Reshaping a nanobody against a WXG100 protein

The starting design is a 124-residue nanobody that lies against the helices of its target, a WXG100 family type VII secretion protein from Bacillota. Every structure and every effect on binding described here is computed, and none is measured.

Target sequence: MAQIQISSEDVMAYSKQVDAYANEIRTVFNEIESRMYYVESIWQSPASKHFMEEFQTLNPAMMSYLDTLARFSTYLHQTANLYQENEQCLMSHE

Starting nanobody: QVQLVESGGGLVQAGGSLRLSCAASRRGFFFDAMAWFRQAPGKEREFVAKIEITRKITTYGDSVKGRFTISRDNAEYLVYLQMDSLKPEDTAVYYCAARVNYSYDNSEEEYDYWGQGTQVTVSS

Here is the predicted structure of the unmutated complex.
């Protein structure tokens, strides 16, 4: 078997780390949107409107990506509970 | 920069219904959750309902559970609060709030954006 040993606490920590990354992604995307919105507000042209519309086409993809991260975090959380149960079982067979 | 705007408040008789709406001023801004809080005169603001946008989980305060329903438009950060079987005790200013970062907490401190509020008055 591989040399990697993972505890339920480690898996729970990974779950929380995924949540933190999702929060960072949300923050960065919102900052980009705010900058794009500012540029459009002061440079009202067909070009700036087109770029803003193109940027907004990314919203469904970003929502899907964030949903995937939330599902992975939930999976890791549930997996940590299973590992804790398995760790208790293995210790009882010693 | 991003503003939340509530609408749908008003006067209603006890046992009646109202539907509140909350819209963000910009549709491209991502929130993790949107929520409703309310404040009656002389009381502290209390949590009413939350919808987690990414996880699609709803949470309700004990005093409104089974009577209120929070929902959202799938394509927009537009949130509704359907209030049924209204009681005089539900009379309050209702505030829409939103947060960017995921949290298990329902405290006011976790919400980054707040609306100006809409008055709901339930007469006996």
């Amino acid at each position: 078997m591989a040399q990697i040993q993972i505890s339920s606490e480690d898996v729970m920590a990974y779950s929380k780390q995924v949540d933190a990354y999702a929060n960072e992604i949300r923050t960065v995307f919102n900052e980009i949107e705010s900058r794009m919105y500012y540029v459009e507000s002061i440079w009202q042209s067909p070009a700036s409107k087109h770029f803003m519309e193109e940027f907004q086409t990314l919203n469904p993809a970003m929502m899907s990506y964030l949903d995937t991260l939330a599902r992975f975090s939930t999976y890791l959380h549930q997996t940590a509970n299973l590992y804790q149960e398995n760790e208790q079982c293995l210790m009882s067979h010693e | 920069q991003v503003q939340l705007v509530e609408s749908g408040g008003g006067l209603v008789q006890a046992g009646g219904s109202l539907r509140l709406s909350c819209a963000a001023s910009r549709r491209g801004f991502f929130f993790d959750a949107m929520a409703w809080f309310r404040q009656a005169p002389g009381k502290e603001r209390e949590f009413v309902a939350k919808i987690e946008i990414t996880r699609k989980i709803t949470t309700y305060g004990d005093s409104v559970k089974g009577r209120f329903t929070i929902s959202r438009d799938n394509a927009e950060y537009l949130v509704y609060l359907q209030m049924d079987s209204l009681k005089p005790e539900d009379t309050a200013v209702y505030y829409c709030a939103a947060r960017v970062n995921y949290s298990y907490d329902n405290s006011e401190e976790e919400y980054d954006y707040w609306g100006q509020g809409t008055q709901v008055t339930v007469s006996s």

Numbering runs sequentially along each chain, with no antibody scheme. Residues belong to the nanobody unless marked as the target's, which matters because both chains start with an R26 and an F29.

All three binding loops take part. In CDR1, R26 reaches target E33, S34 and Y37, F29 rests on target N30, F30 sits in a largely hydrophobic patch, and D32 pairs with target R26. In CDR2, T54 lies on target L66 and D67, while R55 pairs with target D19. In CDR3, V100, N101 and Y102 run along target R26, N23 and D19. Each trial edits the working design, meaning the best so far.

Trial 1. What does G28A/F29V/D32L do? G28 grazes target F29, N30, E33 and N59, F29 packs on target N30, and D32 forms a salt bridge with target R26.

Result: The calculation strongly disfavors it and finds no reliable binding pose. The loop may need glycine's flexibility, the aromatic ring or a polar neighbor for the arginine, but these possibilities cannot be separated.

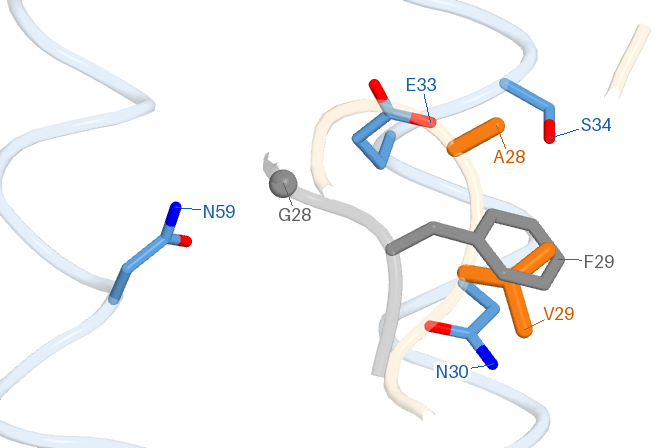
G28A/F29V laid onto the earlier pose near target N30, E33, S34 and N59, with old side chains gray, new ones orange and target residues blue. In every panel, a dashed line is a polar contact in that particular model; the text follows the consensus of the predictions, so the two can differ.

Trial 2. How does R27Q/F31A fare? R27 only brushes target N59, and F31 only brushes target R26.

Result: It is strongly disfavored, with no dependable placement. Such faint contacts do not explain this, though F31 may support the loop's shape.

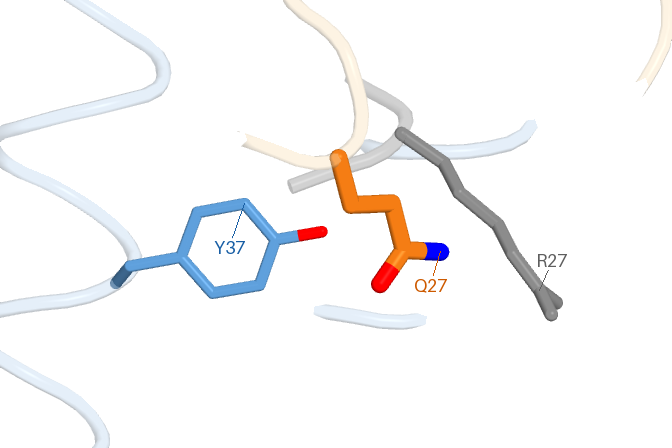
R27Q beside target Y37.

Trial 3. What about F30M/R55Y? F30 packs on target R26, F29, N59, M62 and M63, and its backbone hydrogen-bonds to target N30. R55 has its salt bridge to target D19 and lies on target A70.

Result: The pair is disfavored, and its pose is uncertain. Methionine remains hydrophobic, but tyrosine cannot replace arginine's charge, a plausible cost.

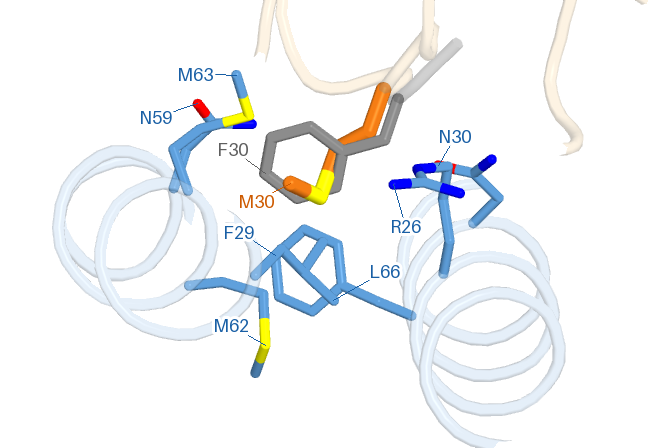
F30M among target R26, F29, N30, N59, M62, M63 and L66.

Trial 4. What follows from F30Y/F31Y? It adds a hydroxyl both to the ring in the hydrophobic patch and to the ring skimming target R26.

Result: The calculation disfavors this variant and cannot place it confidently. A hydroxyl may be hard to accommodate beside the target's methionines, although either edit could be responsible.

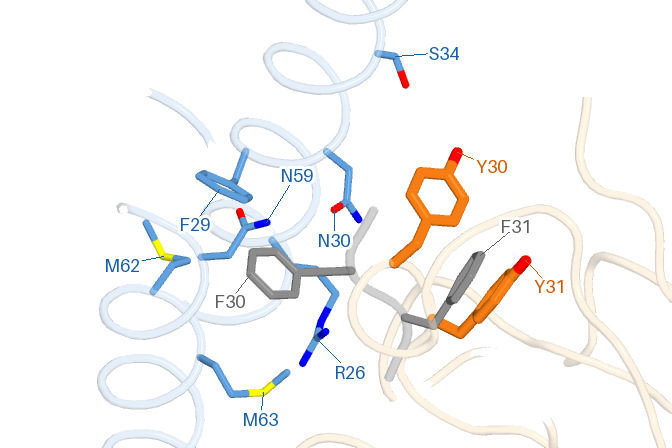
F30Y/F31Y with target R26, F29, N30, N59, M62 and M63.

Trial 5. How does D32E/V100W compare? Both original residues pack on target R26, D32 adding its salt bridge and V100 a backbone hydrogen bond.

Result: It is strongly disfavored, and no trustworthy pose emerges. The negative charge survives, but both side chains grow, which may crowd the target's arginine.

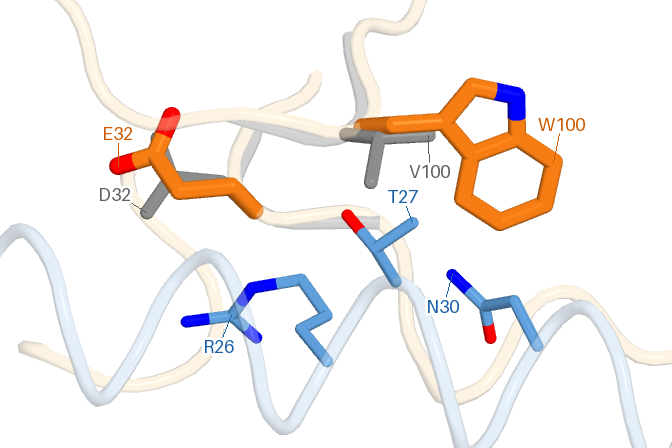
D32E/V100W around target R26, T27 and N30.

Trial 6. What is the effect of G28S/F29P/N101L? G28 skims the target surface, F29 lies on target N30, and N101 lies on target N23.

Result: These edits are disfavored, leaving the binding mode unresolved. Replacing glycine and introducing proline may restrict CDR1, while leucine offers a nonpolar surface to a polar neighbor.

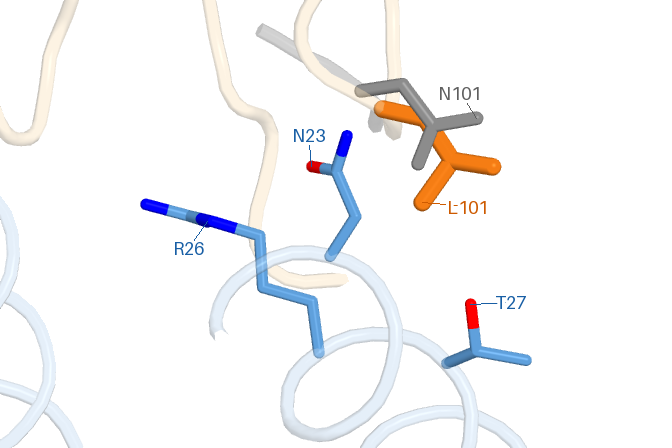
N101L near target N23, R26 and T27.

Trial 7. Where does F31N/N101M lead? F31 has a faint contact with target R26, and N101 packs against target N23.

Result: The calculation strongly disfavors it, again without a reliable pose. As in trial 2, position 31 loses its ring, and as in trial 6, position 101 loses its amide. Either could matter.

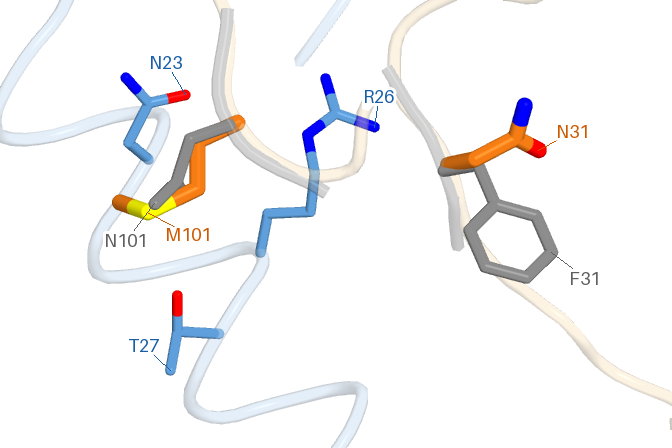
F31N/N101M by target N23, R26 and T27.

Trial 8. What happens with R55Y/N101Y? Tyrosines replace the arginine contacting target D19 and A70 and the asparagine contacting target N23.

Result: This combination is strongly disfavored and cannot be positioned with confidence. It probably suffers from removing the charge that complements target D19, from adding bulk beside target N23, or both.

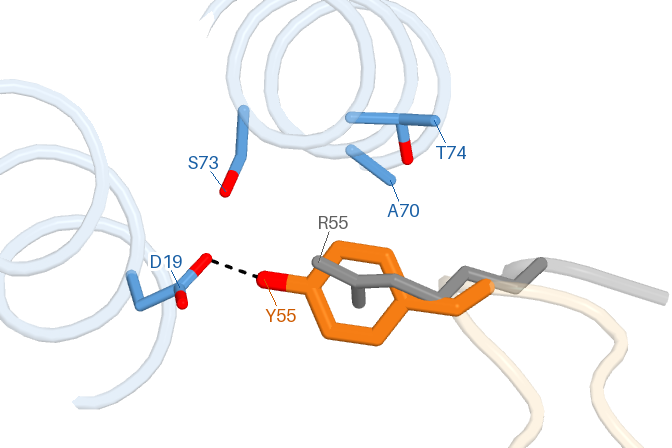
R55Y with target D19, A70, S73 and T74.

Trial 9. What does R27S/F30L bring? R27 grazes target N59, while F30 occupies the patch around target F29, M62 and M63.

Result: The calculation favors it, and it becomes the working design. L30 still packs on target R26, F29, M62 and M63 and keeps the backbone bond to target N30, giving up target N59. S27 lightly touches target Q56 and N59. A compact, branched leucine may fit the patch more easily than a ring, though the serine could contribute too.

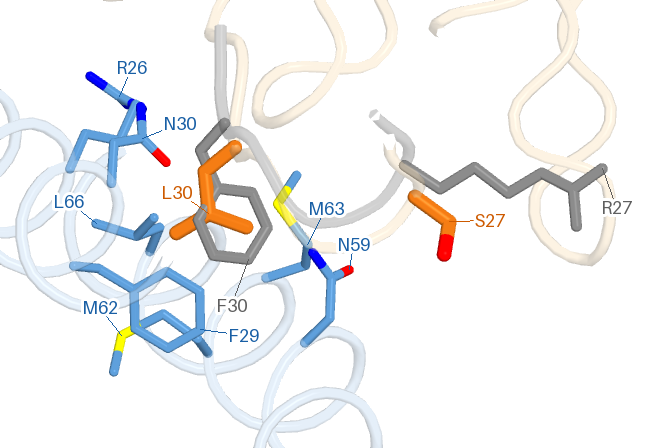
R27S/F30L with target R26, F29, N30, N59, M62, M63 and L66.

Trial 10. How does F31Q/D32W perform? F31 now brushes target R26 and M63, and D32 retains its salt bridge to target R26.

Result: It is strongly disfavored, with no credible pose. Tryptophan may be too large beside the target's arginine, and position 31 again loses its aromatic ring.

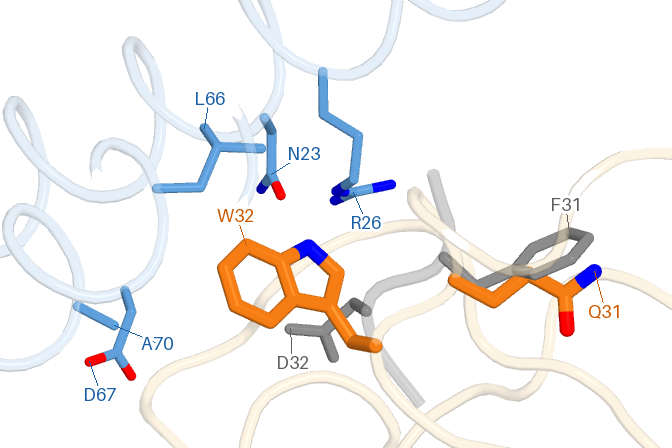
F31Q/D32W near target N23, R26, L66, D67 and A70.

Trial 11. What changes with I53V/R55Y? I53 packs on target M63, and R55 contacts target D19 and A70.

Result: The variant is disfavored. The shorter V53 hardly reaches target M63. Y55 packs on target A70 and R71 and hydrogen-bonds to the latter's backbone, but the salt bridge is gone. T54 gains packing on target D67, while D32 stops packing on target R26. The new contacts apparently do not repay the losses.

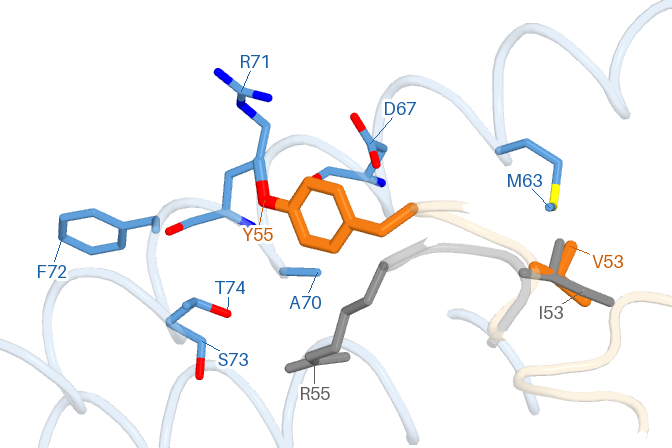
I53V/R55Y with target M63, D67, A70, R71, S73 and T74.

Trial 12. What comes of D32S/T54N? D32 packs and pairs with target R26, and T54 rests on target L66.

Result: This pair is favored by the calculation and is carried forward. S32 still packs on target R26, without a salt bridge. N54 stays on target L66 and hydrogen-bonds to target R26 and D67, while R55 gains a hydrogen bond to target T74. Asparagine's amide can both accept and donate, which likely suits a spot between arginine and aspartate. The salt bridge at position 32 is dispensable in this setting.

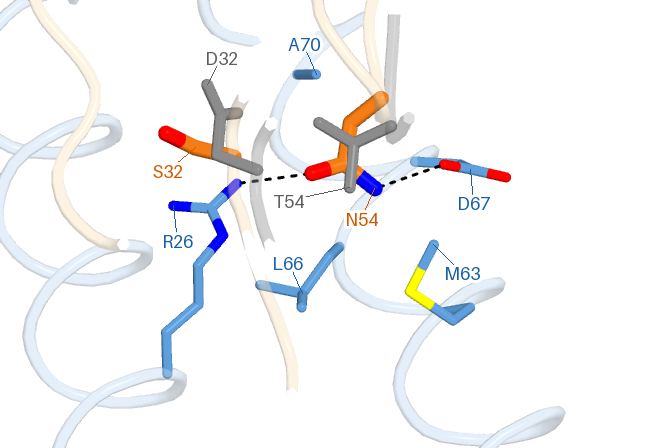
D32S/T54N among target R26, M63, L66, D67 and A70.

Trial 13. How does F29P/L30F/Y102F turn out? F29 lies on target N30. L30 packs on target R26, F29 and M63, with a backbone bond to target N30. Y102 packs on target D19, with a backbone bond to target N23.

Result: The calculation strongly disfavors it. P29 moves onto target F29, N59 and M62, its backbone bonding to target R26, and F30 is left with only target N30. The nanobody's R26 loses its packing on target Y37, as does S32 on target R26. F102 preserves the tyrosine's contacts, so the likelier problem is that CDR1 has slipped along the target.

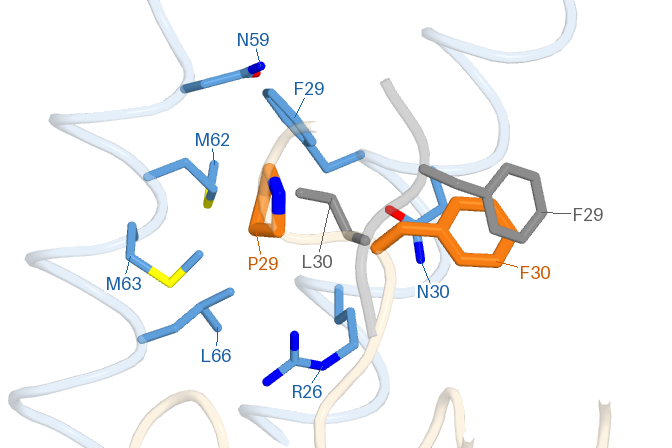
F29P/L30F with the old binder laid onto the new pose, near target R26, F29, N30, N59, M62 and M63.

Trial 14. What does R26I/F29Y/L30S do? The nanobody's R26 pairs with target E33 and packs on target Y37, F29 touches target N30, and L30 fills the hydrophobic patch.

Result: It is strongly disfavored, and no convincing pose is found. A small, polar serine would leave the patch poorly filled, though the other edits may share the blame.

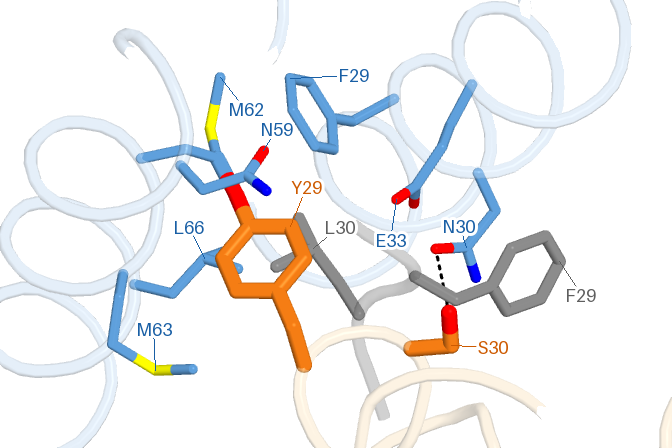
F29Y/L30S by target F29, N30, E33, N59, M62, M63 and L66.

Trial 15. What about R26K/S27R/F31W? The nanobody's R26 contacts target E33 and Y37, S27 grazes target N59, and F31 grazes target R26.

Result: Favored by the calculation, this becomes the working design. K26 keeps the packing on target Y37 but loses the salt bridge. The restored R27 makes a backbone hydrogen bond to target Y37, and F29 gains packing on target E33 and Y37. W31 still only skims target R26. The loop seems to settle better around the target's tyrosine, but no single edit can take the credit.

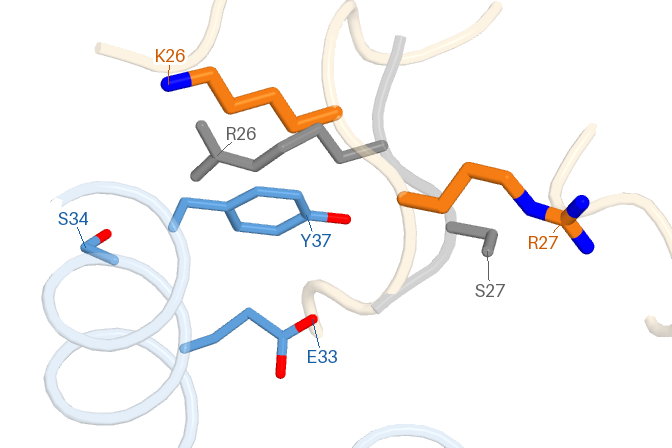
R26K/S27R beside target E33, S34 and Y37.

Trial 16. How does L30F/N54S/N101L fare? L30 now packs on target R26, F29 and L66. N54 links target R26 and D67 while resting on target L66, and N101 lies on target N23.

Result: The calculation strongly disfavors it and gives no dependable placement. Serine is probably too short to reproduce asparagine's link, and both other substitutions have appeared in disfavored variants.

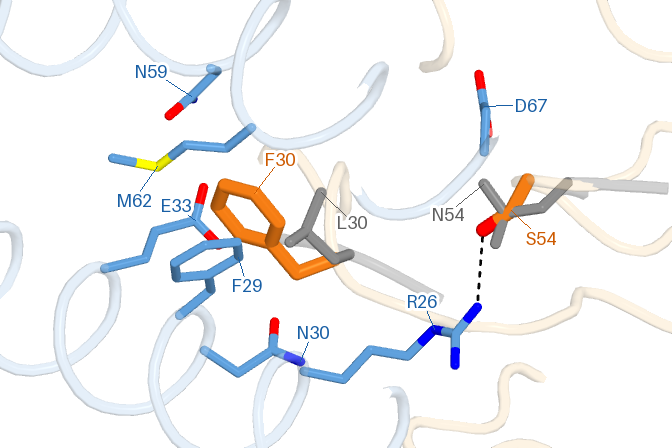
L30F/N54S with target R26, F29, N30, E33, N59, M62 and D67.

Trial 17. What follows from R55V/V100L? R55 pairs with target D19, packs on target A70 and hydrogen-bonds to target S73 and T74. V100 packs on target R26.

Result: It is strongly disfavored, with the pose left uncertain. Valine can make none of arginine's polar side-chain contacts, and leucine may crowd target R26.

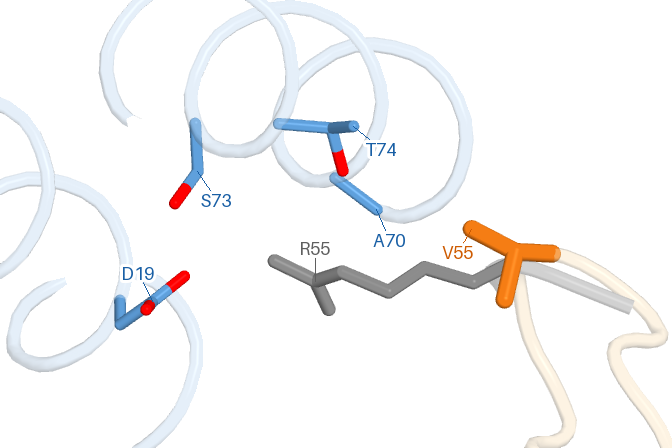
R55V laid onto the earlier pose, near target D19, A70, S73 and T74.

The best design overall comes from trial 15. It carries R26K/F30L/F31W/D32S/T54N, with position 27 back at arginine. The calculation strongly favors it over the start and predicts its interface confidently.

Final nanobody: QVQLVESGGGLVQAGGSLRLSCAASKRGFLWSAMAWFRQAPGKEREFVAKIEINRKITTYGDSVKGRFTISRDNAEYLVYLQMDSLKPEDTAVYYCAARVNYSYDNSEEEYDYWGQGTQVTVSS

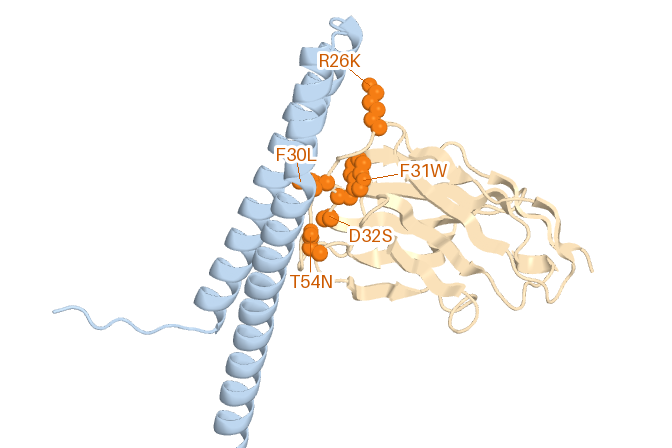
The whole final complex, with the target pale blue, the nanobody pale orange and side chains that differ from the start as orange spheres.

What does this target want? Because edits always come in groups, each preference is an inference. In CDR1, the predictions favor a hydrophobic residue at 30, with leucine in the best design, against target R26, F29 and L66. They favor keeping G28, whose backbone bonds to target N59, and F29, which spreads over target N30, E33, S34 and Y37. K26 and R27 engage target Y37, and a large aromatic at 31 is compatible despite little direct contact.

Around target R26, the predictions favor modest side chains: S32, V100 and the amide of N54, which also reaches target D67. They favor I53 on target M63, N101 on target N23, and a long, positive R55 reaching target D19, S73 and T74. Y102 lies on target D19 and bonds through its backbone to target N23. Untested contacts complete the modelled interface: K56 with target D67, framework Y77 with target N59, Y104 with target T74 and H77, and D105 with target K16.

The predictions argue against proline at 29, a polar residue at 30, removing the ring at 31, enlarging 32 or 100, hydrophobic replacements at 101, and giving up the arginine at 55.